Substitutions in a minibinder against an Actinomycetes zinc finger protein

The surface that the binder covers on this Actinomycetes zinc finger protein is a hydrophobic patch formed by helices and strands, bordered by acidic side chains and a basic loop. The binder has 87 residues and meets it with three helices.

Target sequence: MGSQRSLLKSLTAGVAGKKHYCKGNKRHVLLKGDRILVIKIERDSFHYCLDCGLKFIATARKDLAALETDLLATP

Starting binder sequence: SLDPIERLVNRKARRASATIRKVKRAGRISERDIRRFSDILQHLVILRAMLKAEPPDEDQRLIARLIRIINNTMKAVVDVLKKYAHQ

All structures and binding changes here are computed predictions, not measurements. Each trial makes a substitution in the incumbent, the best binder so far, and is compared with it. Only a predicted improvement is carried forward.

1. Problem: Should I worry that H43D might harm binding? Solution: No, predicted binding stays about the same. In binder helix 2, His43 rests against target Ile41, whereas Asp43 touches target Leu7 and hydrogen-bonds to its backbone. Several helix 1 contacts also shift, and the gains may offset the losses.

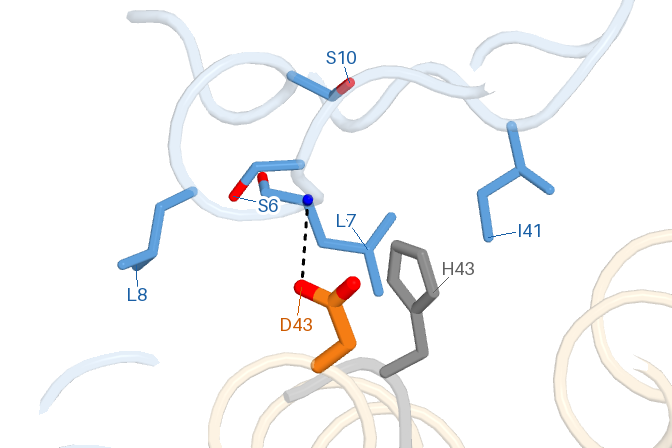
H43D is shown with target Leu7, Ser10 and Ile41, with the old side chain gray, the new one orange and target residues blue. Only one of the repeated predictions is pictured each time, with dashes for its possible hydrogen bonds; only those that persist from model to model count as bonds in the text.

2. Problem: Does L8F make the binder stick better? Solution: No, it is predicted to bind worse. Binder Leu8, in helix 1, nestles among target Ile41, Glu42, Asp44 and Phe46. Phenylalanine keeps only Ile41 and Glu42, and binder Ile5, Lys12 and His43 lose contacts too, suggesting that the rigid ring fits poorly.

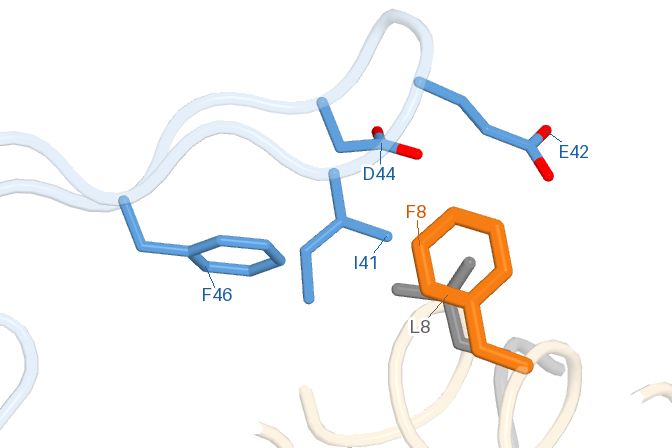
L8F is shown with target Ile41, Glu42, Asp44 and Phe46.

3. Problem: Classify binding after A53G as increased, decreased or unchanged. Solution: Increased, by prediction, so this becomes the incumbent. Either residue at this helix 2 position only grazes target Gly24. Binder Ser1 and Glu58 lose their links to target Lys23 and Lys26, respectively, so the contacts do not explain the gain.

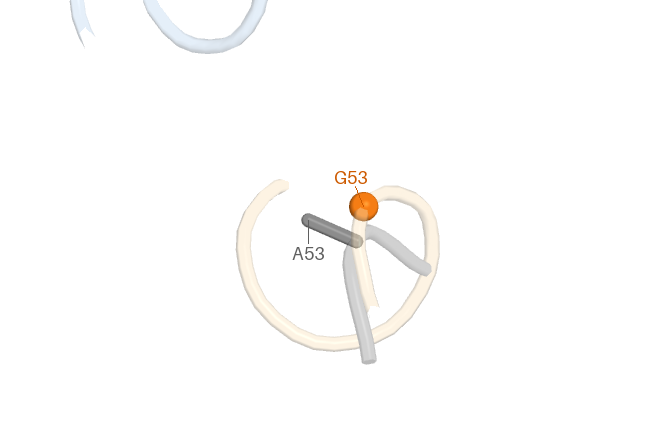
A53G is shown with no target residue near enough to draw.

4. Problem: Is M50V a risk to binding? Solution: Yes, binding is predicted to worsen. From binder helix 2, Met50 reaches target Ile39, Phe46, Tyr48 and Phe56, while valine reaches only Phe56. The long, flexible methionine probably fills this largely aromatic pocket in a way that a short, branched side chain cannot.

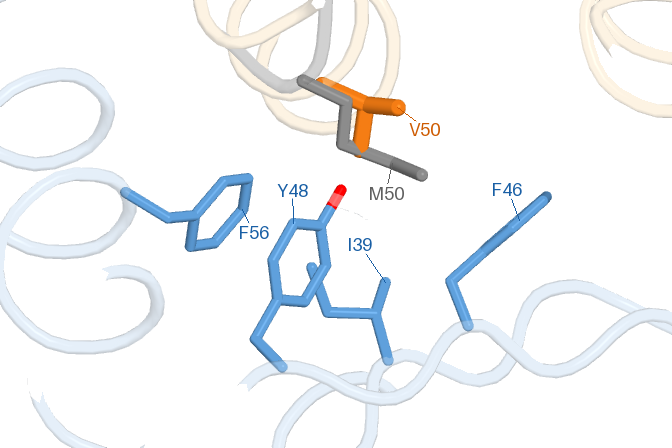
M50V is shown with target Ile39, Phe46, Tyr48 and Phe56.

5. Problem: Would R35H tighten binding? Solution: No, modelled binding stays roughly where it was. Arg35 in binder helix 2 only brushes target Ser3, and histidine has no lasting contact, so there seems little to lose here.

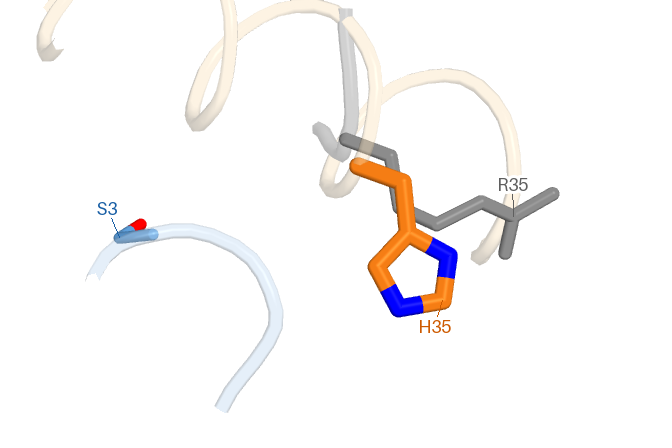
R35H is shown with target Ser3.

6. Problem: Is binding increased, decreased or unchanged by K12A? Solution: Essentially unchanged in the prediction. Alanine removes the salt bridge from Lys12, in binder helix 1, to target Glu42. Binder Arg11 and Arg15 also pair with that glutamate, which may make the lysine dispensable.

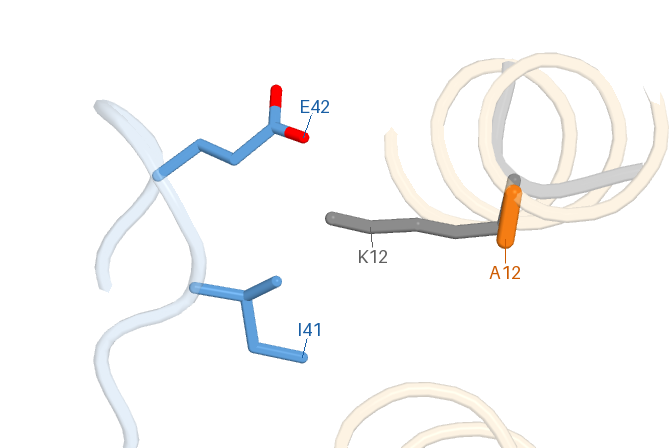
K12A is shown with target Ile41 and Glu42.

7. Problem: Should I be concerned about R15K? Solution: No, it is predicted to leave binding much as it is. Lysine retains the salt bridge that Arg15 makes from binder helix 1 to target Glu42, so either positive side chain appears to serve.

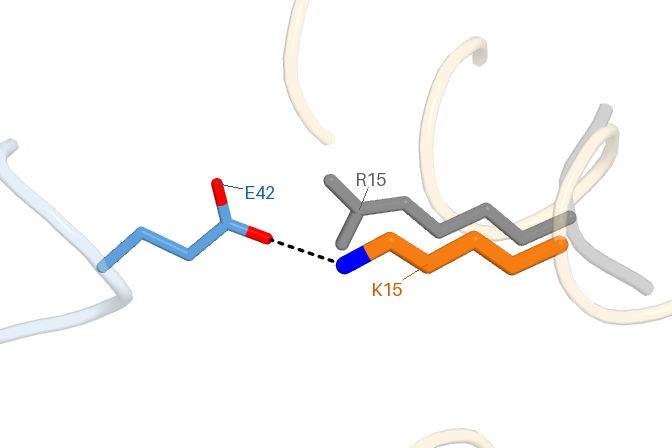
R15K is shown with target Glu42.

8. Problem: Does K82E improve the binder's hold? Solution: No, computed binding weakens. Lys82 in binder helix 3 forms a salt bridge with target Asp70, hydrogen-bonds to its backbone and lies against target Leu71 and Pro75. Glutamate merely skims target Asp70, Ala73 and Pro75, plausibly because the aspartate now repels it.

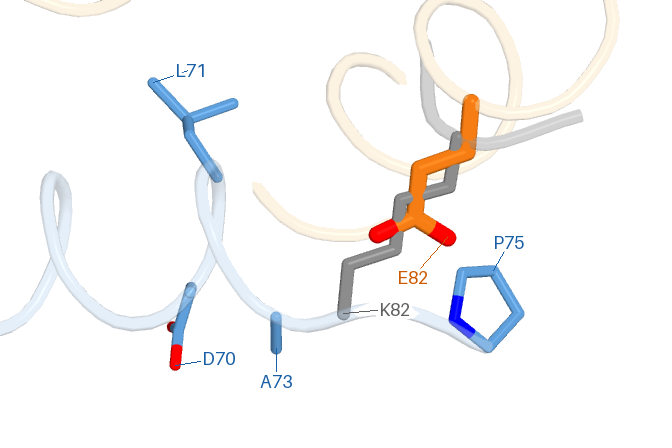
K82E is shown with target Asp70, Leu71, Ala73 and Pro75.

9. Problem: Classify binding after L8E as increased, decreased or unchanged. Solution: Decreased, according to the prediction. Glutamate keeps binder Leu8's contacts with target Ile41 and Glu42, but loses target Phe46 and brings a negative charge near target Asp44. Taken with L8F, this suggests that both leucine's shape and its nonpolar character matter.

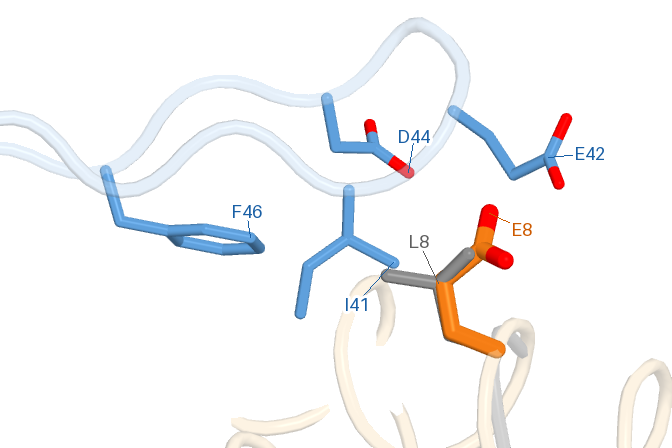
L8E is shown with target Ile41, Glu42, Asp44 and Phe46.

10. Problem: Should I worry that K12E might harm binding? Solution: No, predicted binding hardly moves. The salt bridge from binder Lys12 to target Glu42 gives way to neighbouring like charges, and binder Arg15 loses its bridge too. Binder Arg11 gains packing against that target glutamate, which may compensate.

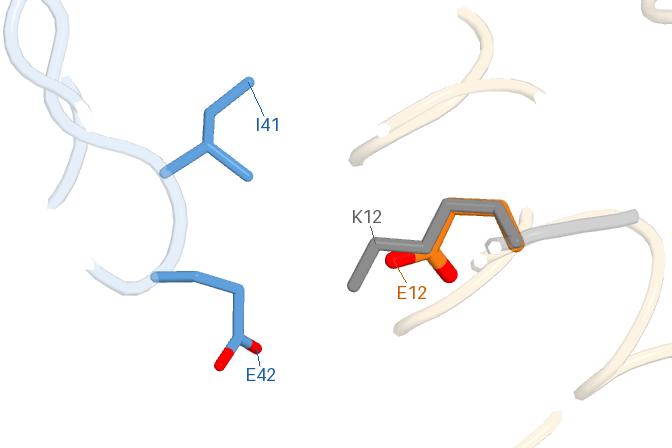
K12E is shown with target Ile41 and Glu42.

11. Problem: Does R15S make the binder stick better? Solution: No, it is expected to bind worse. Serine loses the arginine's bridge to target Glu42, and binder Leu8 parts from target Phe46. Since K12E loses the same bridge without clear cost, the lost packing may contribute here.

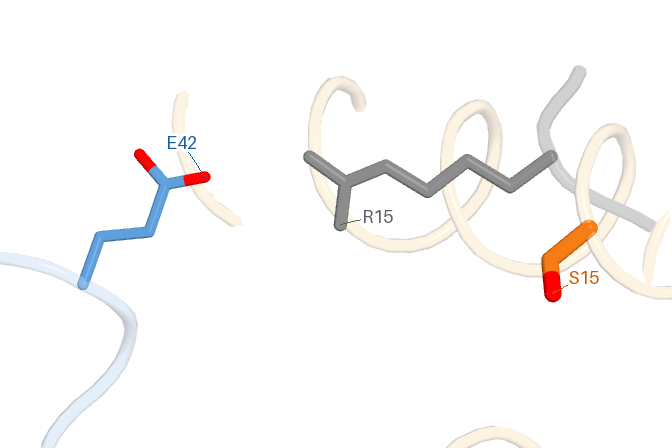
R15S is shown with target Glu42.

12. Problem: Is binding increased, decreased or unchanged by Q42R? Solution: About unchanged, as modelled. Gln42 in binder helix 2 hydrogen-bonds to the backbone of target Leu7. Arginine instead leans on that leucine and hydrogen-bonds to target Ser10, apparently an even exchange.

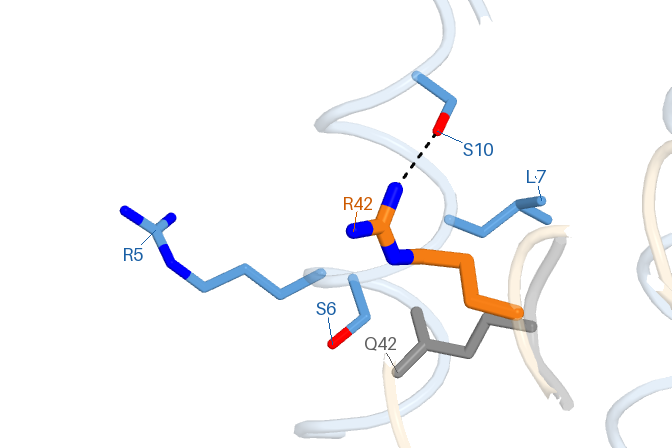
Q42R is shown with target Arg5, Ser6, Leu7 and Ser10.

13. Problem: Should I be concerned about A49F? Solution: Yes, binding is predicted to be far worse. Ala49 in binder helix 2 sits against target Phe56, Thr59 and Ala60. Phenylalanine keeps these and adds target Asp63, but binder Gln42 and Ile46 lose target Leu7, and binder Met50 loses target Tyr48. Despite some new contacts elsewhere, the ring probably wedges the helix out of its seat.

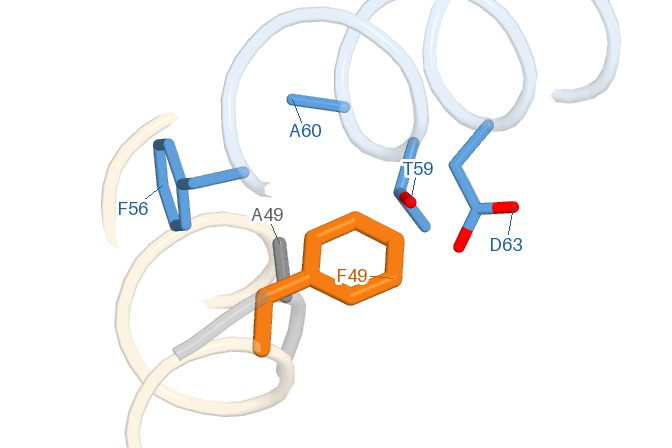
A49F is shown with target Phe56, Thr59, Ala60 and Asp63.

14. Problem: Would R48K tighten binding? Solution: Yes, predicted binding improves, and R48K/A53G becomes the incumbent. Arg48 in binder helix 2 forms a salt bridge with target Asp63, which lysine scarcely reaches. The bridge from binder Asp57 to target Arg27 also disappears, so the contacts leave this gain unexplained.

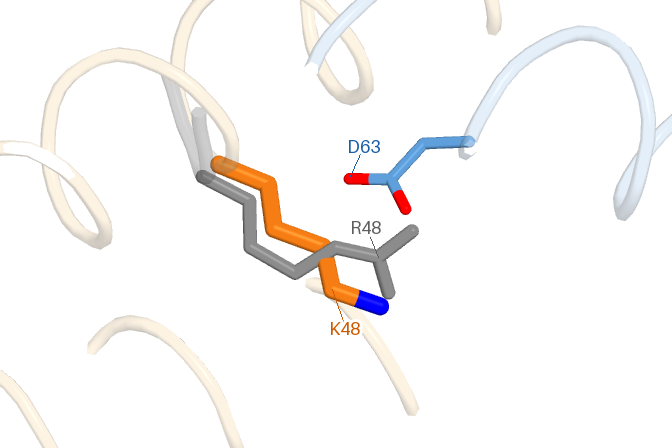
R48K is shown with target Asp63.

15. Problem: Classify binding after H43D, now made in R48K/A53G, as increased, decreased or unchanged. Solution: Greatly decreased in the prediction. As in trial 1, binder position 43 trades target Ile41 for Leu7, but now binder Ile5, rather than binder Leu8, loses target Phe46. That difference hardly explains so large a drop, though the result suggests that tolerance depends on the rest of the sequence.

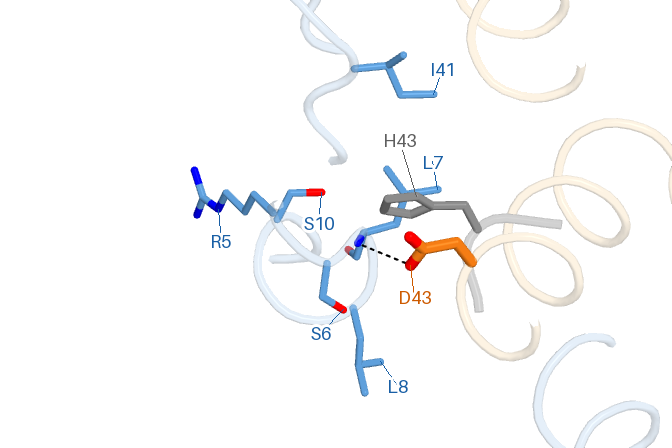
H43D is shown with target Arg5, Leu7, Ser10 and Ile41.

16. Problem: Is K52F a risk to binding? Solution: Yes, modelled binding worsens. Lys52 in binder helix 2 lies along target Thr59 and forms a salt bridge with target Asp63. The uncharged ring makes only glancing contact with either, so the site probably suits a flexible, positive side chain.

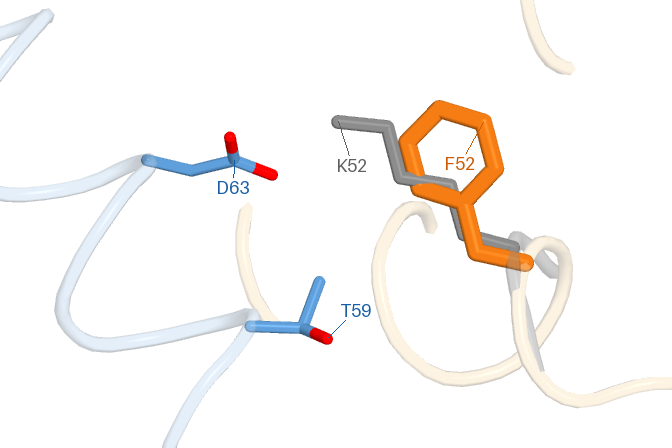
K52F is shown with target Thr59 and Asp63.

17. Problem: Does Q42L improve the binder's hold? Solution: No, computed binding stays about level. Leucine gives up binder Gln42's hydrogen bond to the backbone of target Leu7 and settles against target Ser6 and Leu7. As with Q42R, other contacts seem able to replace that bond.

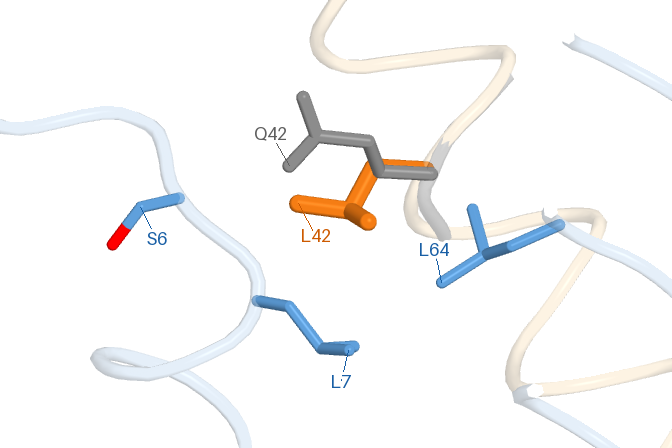
Q42L is shown with target Ser6, Leu7 and Leu64.

The best design overall is R48K/A53G. It is predicted to bind far better than the starting design, and its interface is modelled with confidence.

Final binder sequence: SLDPIERLVNRKARRASATIRKVKRAGRISERDIRRFSDILQHLVILKAMLKGEPPDEDQRLIARLIRIINNTMKAVVDVLKKYAHQ

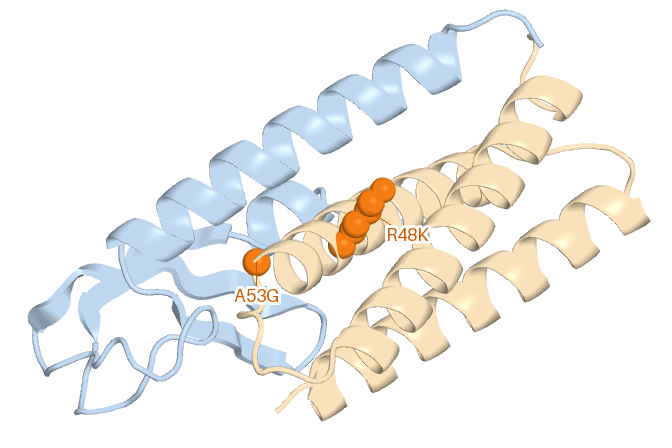
The final complex is shown with the target pale blue, the binder pale orange and the R48K/A53G substitutions as orange spheres.

The predictions favor a hydrophobic centre with closely matched side chains: leucine at binder position 8 against target Ile41 and Phe46, a long methionine at 50 in the aromatic pocket, and a small alanine at 49 against the target helix. Binder Leu41, Val45, Ile46, Leu47, Met74 and Val78 extend this packing, although no trial tests them.

Around that centre, they favor positive side chains facing the target's acids: binder Lys52 at target Asp63, binder Lys82 at target Asp70, and arginine or lysine at binder position 15 near target Glu42. They also prefer binder Lys48 and Gly53, for reasons the contacts do not reveal, and His43 alongside them. Binder positions 12, 35 and 42 tolerate the substitutions tried.

In the binder, the predictions argue against phenylalanine at 8, 49 or 52, short replacements at 15 or 50, glutamate at 8 or 82, and aspartate at 43 once R48K/A53G is in place.